Interface mutations in a minibinder against an Asticcacaulis nucleotidyltransferase family protein

The starting design is a 64-residue minibinder that lays its first two helices against a nucleotidyltransferase family protein from Asticcacaulis. Nothing has been assayed: all structures and effects on binding are a model's predictions.

Target sequence (possibly a single domain): MTQALLRTFDFLSEVMPREPAWRVIGSAALWLSGVPVVPLPADVDVVAPFEVIEGVRKALQVSLPVASRPDERFRSHPFFQYKPDGGVVIDFMGDLEVFSGEWSCLHFESCVSIGEIFVPDLHEQVTIMRRFGRPKDLQRIETVQVFLSDSSFG

Starting design: MRGKRALLEALRQLSTEEAIDFFRAYFALRFDNPRDDAERERLKREFDEVGRELLEDIRRRARQ

On binder helix 1, L7 and A10 rest on target P36, and R5 forms a salt bridge with target D150. On helix 2, F22, A25, Y26 and L29 cover a largely hydrophobic target surface that includes L6, W31, L32, P36, L40 and I114, while binder D21, Y26, R30 and N33 supply hydrogen bonds. All mutations are in the binder.

In round 1, the G3D/Q13I/R30L variant is predicted to perform worse against the target than the starting design. Binder G3 and Q13 only graze the target, whereas R30 makes a hydrogen bond to the backbone of target W31 that a leucine side chain cannot. The variant cannot be placed reliably, and no single mutation can be blamed.

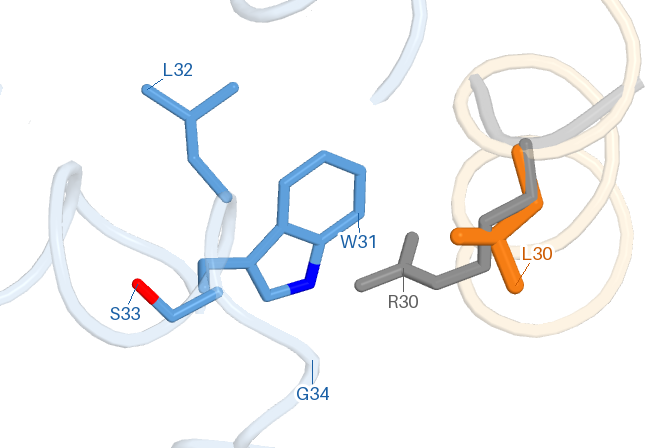
R30L laid onto the earlier design's pose, with the old side chain gray, the new one orange and target W31, L32, S33 and G34 blue. The close-ups each come from a single predicted structure, whose polar contacts are dashed; the text follows the consensus of the predictions, so the two can differ.

In round 2, K4R does not appreciably alter the binder's predicted affinity. The lysine lies against target F153 and bonds through its backbone to target D150, while arginine only brushes D150. These contacts seem dispensable, and the starting design is retained.

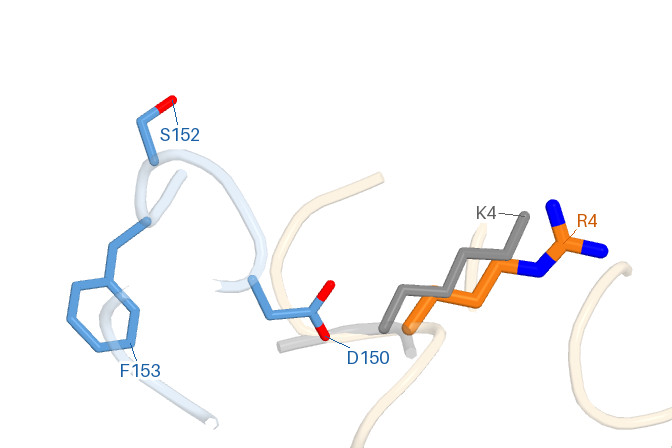
K4R with target D150, S152 and F153.

In round 3, adding A25G is expected to make binding much tighter. Alanine sits against target T2, L6 and W31, which glycine scarcely reaches. One turn away, however, binder D21 gains contact with target M1 and hydrogen bonds to the side chain and backbone of target T2, although binder R5 loses its salt bridge. Removing the methyl group may let helix 2 settle more favorably against the target's N-terminus. This variant becomes the best design so far.

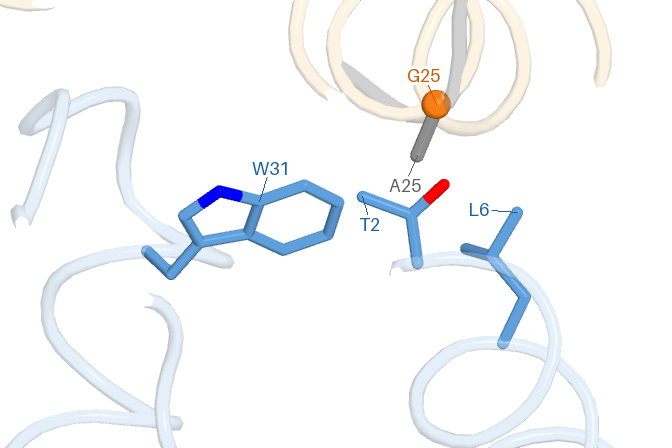
A25G with target T2, L6 and W31.

In round 4, R5K/R30S appears to leave the modelled binder far worse at binding the target. Beforehand, the backbone of binder R5 bonds to target D150, and binder R30 bonds to the target backbone at W31 and L32. Serine is probably too short to do the same, but the variant has no dependable placement and the two effects cannot be separated. Both mutations are discarded.

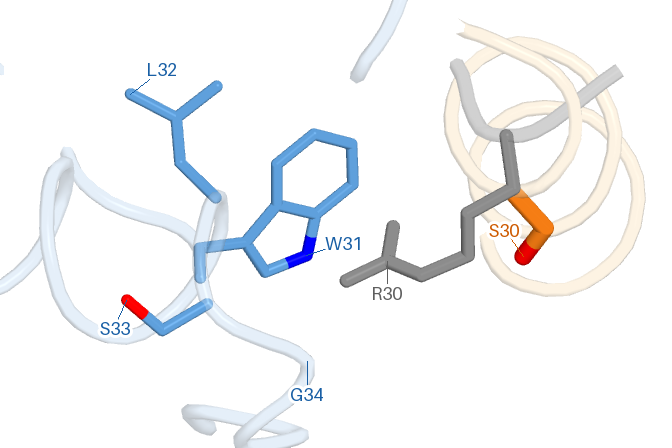
R30S laid onto the earlier design's pose, with target W31, L32, S33 and G34.

In round 5, the G3Y variant is predicted to perform on par with the best design so far. Glycine shares a backbone-to-backbone hydrogen bond with target D150. Tyrosine instead leans on target F147, and binder K4 loses contact with target F153. The gain and losses may cancel, and glycine stays.

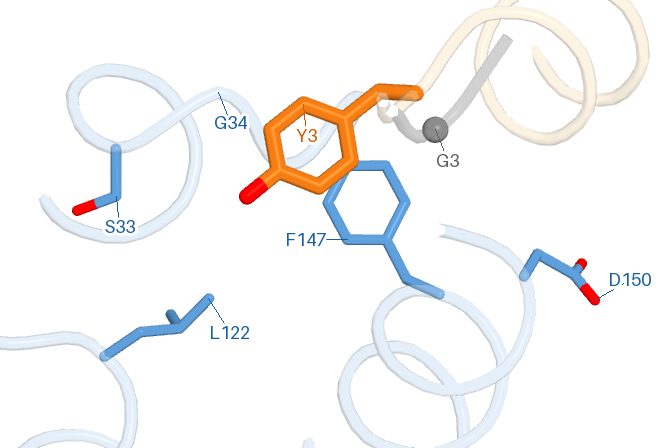
G3Y with target S33, G34, L122, F147 and D150.

In round 6, L7Y sharply decreases the binder's computed affinity. Leucine fits against target P36, whereas the tyrosine variant finds no convincing bound position. A larger, rigid ring plausibly has too little room beside this target loop, and leucine is kept.

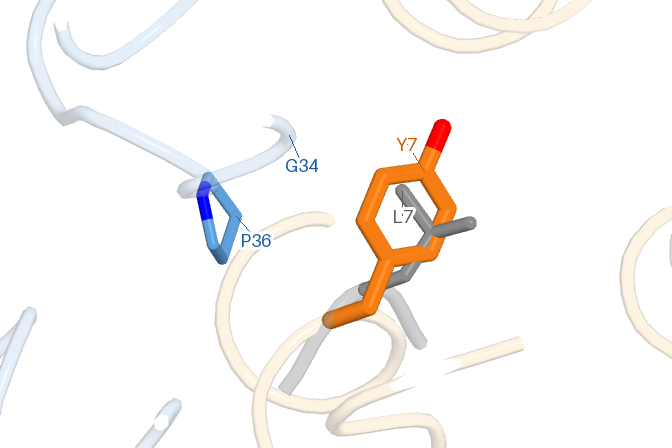
L7Y with target G34 and P36.

In round 7, adding D21Q is expected to make binding much weaker. Aspartate nestles against target M1 and T2 and hydrogen-bonds to both the backbone and hydroxyl of T2, while glutamine keeps only a glancing contact with T2. A short, negatively charged side chain probably suits the start of this target helix, where backbone NH groups tend to be exposed. Aspartate remains.

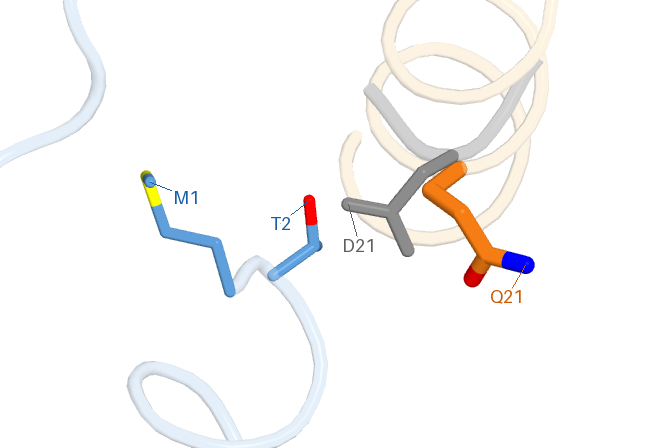
D21Q with target M1 and T2.

In round 8, L29F appears to leave the modelled binder better at binding the target. Both side chains contact target L6, W31, L32 and I114, so the larger ring may simply fill the same hydrophobic patch more completely. Elsewhere, the backbone of binder G3 gains a bond to target D150, while binder K4, Y26 and R30 lose contacts with target F153, P36 and W31, respectively. L29F is carried forward with A25G.

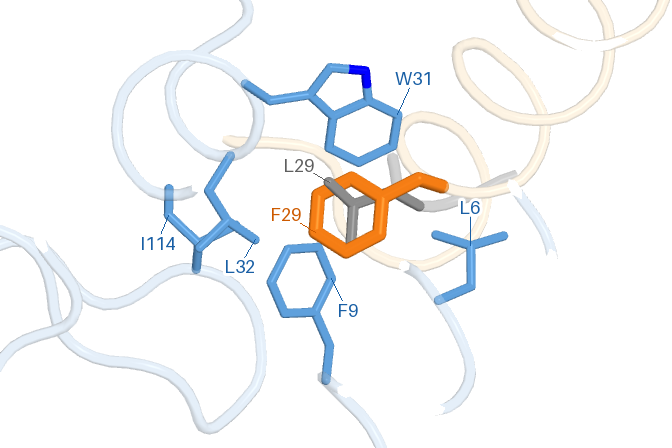
L29F with target L6, F9, W31, L32 and I114.

In round 9, the R30N variant is predicted to perform worse than the best design so far. Arginine donates a hydrogen bond to the backbone of target L32, while asparagine merely skims target G34. New contacts of binder Q13 with target V38 and binder Y26 with target P36 do not compensate, and arginine stays. This isolated mutation suggests that reaching the target backbone takes a long donor, consistent with the earlier variants carrying leucine or serine here.

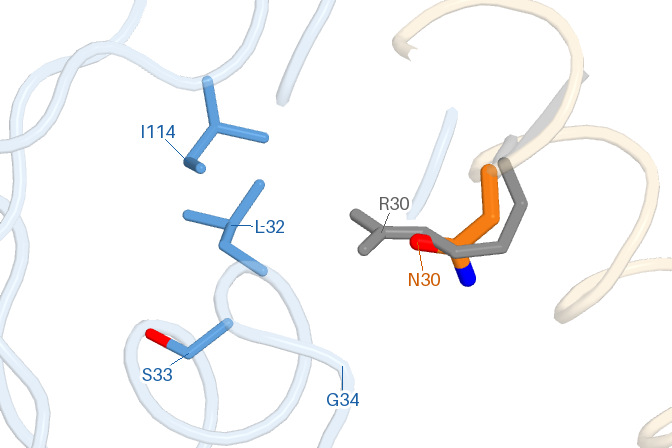
R30N with target L32, S33, G34 and I114.

In round 10, F22I greatly decreases the binder's predicted affinity. Phenylalanine spans target W31, P36, V37 and L40, and with isoleucine the binder's position becomes uncertain. A smaller, branched side chain probably cannot cover the surface that a flat ring does. The mutation is dropped.

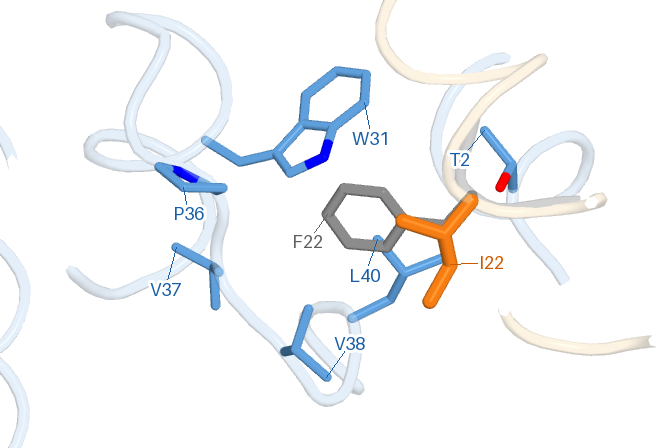
F22I with target W31, P36, V37, V38 and L40.

In round 11, adding F22H is expected to make binding weaker. Histidine still meets target L40 and forms a hydrogen bond to target W31, but gives up phenylalanine's packing against W31, P36 and V37. The smaller, more polar ring seems only a partial substitute and is not adopted.

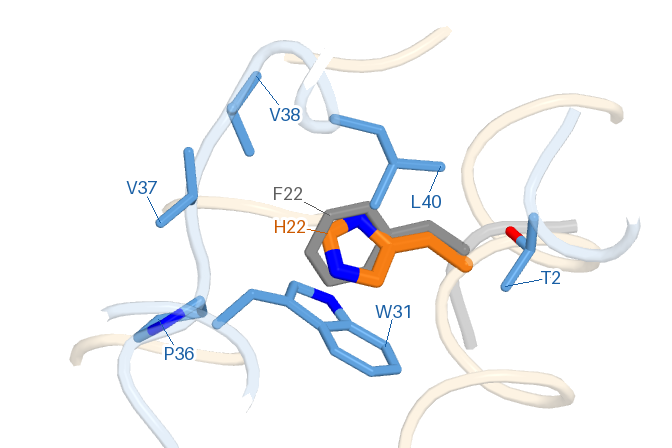
F22H with target W31, P36, V37, V38 and L40.

In round 12, F22Y/E46D appears to leave the modelled binder better at binding the target. Tyrosine stays against target P36 and L40, and trades packing with target W31 and V37 for a hydrogen bond to the V37 backbone. Binder R30 regains its bond to target W31, while binder G3, L14 and D21 lose some contact. Binder position 46, on helix 3, has no lasting target contact in either form. A full-sized ring with a hydroxyl is thus the likelier cause, though no variant isolates it. Both mutations are carried forward.

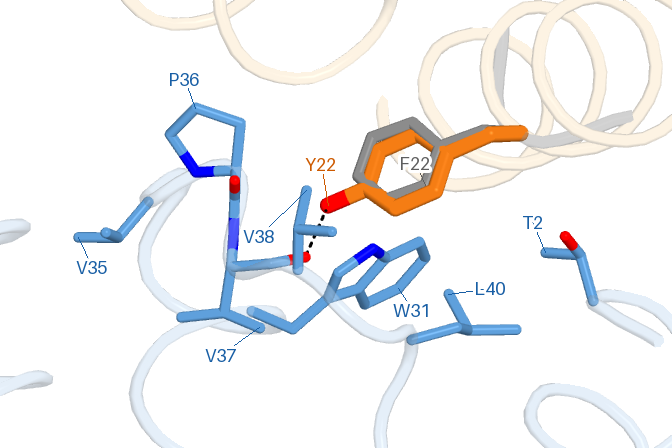
F22Y with target W31, V35, P36, V37, V38 and L40.

In round 13, the M1Q variant is predicted to perform about as well as the best design so far. Methionine lightly touches target S152, glutamine is just as loosely associated with target D150 and S151, and binder R2 loses its contact with target S152. The binder's N-terminus seems to contribute little, and the design is left unchanged.

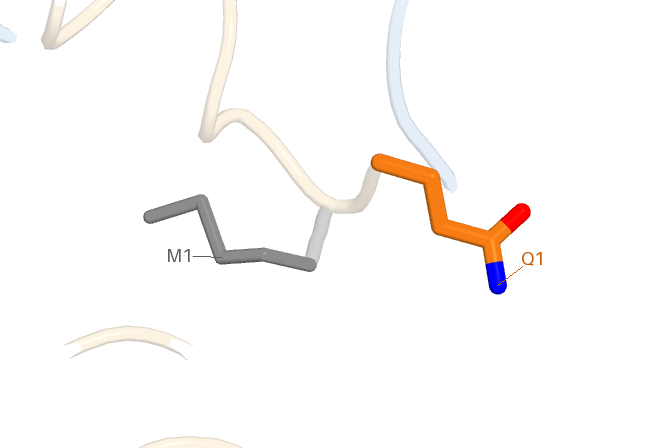
M1Q, with no target residue close enough to be drawn.

In round 14, R24L leaves the binder's computed affinity essentially unaltered. Neither side chain engages the target consistently, which probably explains the tolerance. Binder R30 gains a bond to the backbone of target L32, while binder R2 loses contact with target S152 and the backbone of binder D21 loses its bond to target T2. The mutation is not kept.

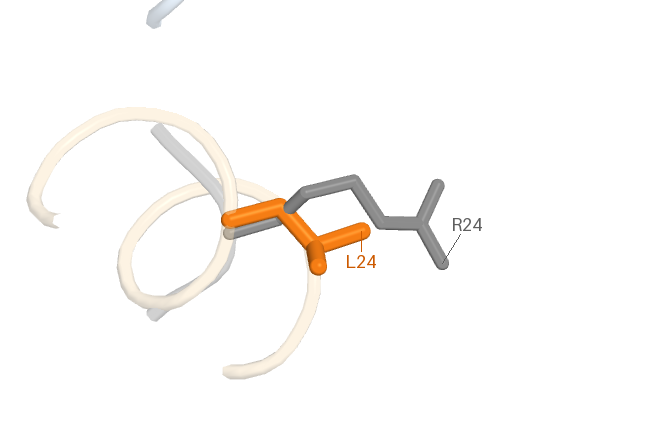
R24L, with no target residue near enough to be shown.

In round 15, adding M1Q/P34A/R35K is expected to make binding tighter. All three positions lie in binder loops. Position 1 loses its faint contact with target S152, position 34 has no persistent contact before or after, and position 35 shifts from grazing target S33 and F153 to grazing target S113. These contacts do not explain the gain. M1Q alone is neutral, which points to the other mutations or to the combination. All three are carried forward.

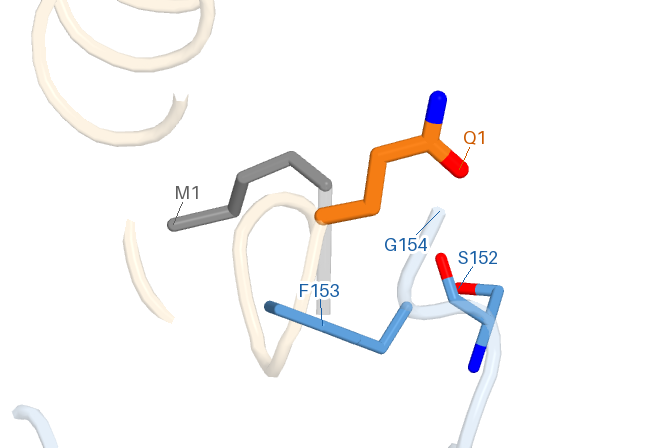
M1Q with target S152, F153 and G154.

In round 16, Y26V appears to leave the modelled binder far worse at binding the target. Tyrosine lies across target W31 and G34 and hydrogen-bonds to the G34 backbone, whereas valine retains only the W31 contact. Binder R30 also moves its hydrogen bond from target W31 to G34. Tyrosine's reach, its hydroxyl or both seem necessary, and it is retained.

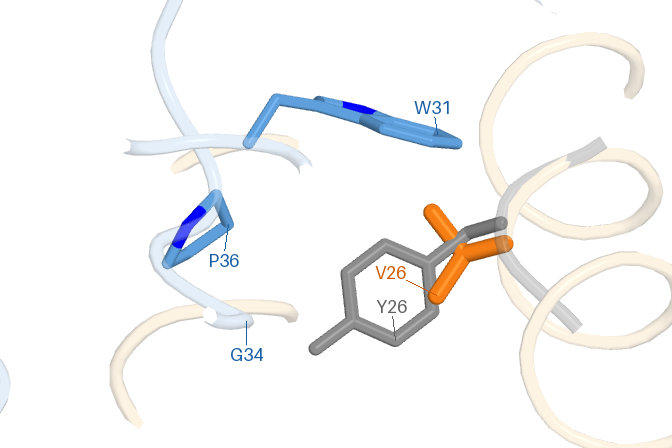
Y26V with target W31, G34 and P36.

The best design overall is that of round 15, which carries M1Q/F22Y/A25G/L29F/P34A/R35K/E46D and is predicted to bind far better than the starting design.

Final design: QRGKRALLEALRQLSTEEAIDYFRGYFAFRFDNAKDDAERERLKRDFDEVGRELLEDIRRRARQ

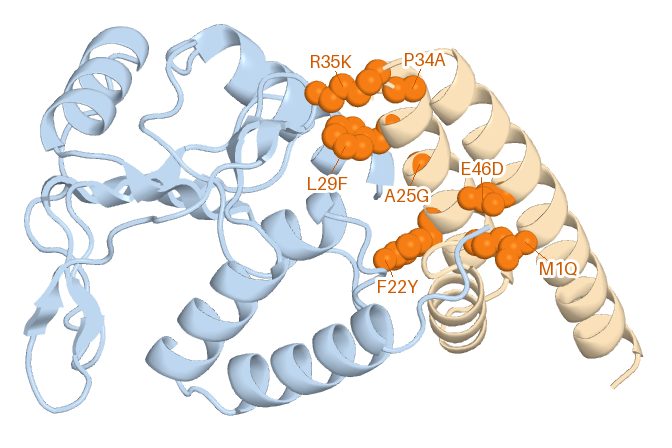
The whole final complex, with the target pale blue, the binder pale orange and the side chains that differ from the start as orange spheres.

Against this target, the predictions favor a binder whose helix 2 combines aromatic packing with hydrogen bonds to the target backbone. Binder F29 covers target L6, W31, L32 and I114, while binder Y22 and Y26 lay their rings on the target and bond to its backbone at V37 and G34, respectively. The same helix does best with a short carboxylate at position 21 for target T2, glycine at 25 where space seems tight, and a long arginine at 30 to reach the backbone of target W31. Helix 1 completes the modelled interface, with binder A6, L7 and A10 around target P36, binder Q13 on target V38 and binder R5 paired with target D150.

The single mutations tried at binder positions 1, 3, 4 and 24 make little predicted difference. The predictions argue against a bulky ring at 7, a longer neutral side chain at 21, and smaller side chains at 22, 26 or 30.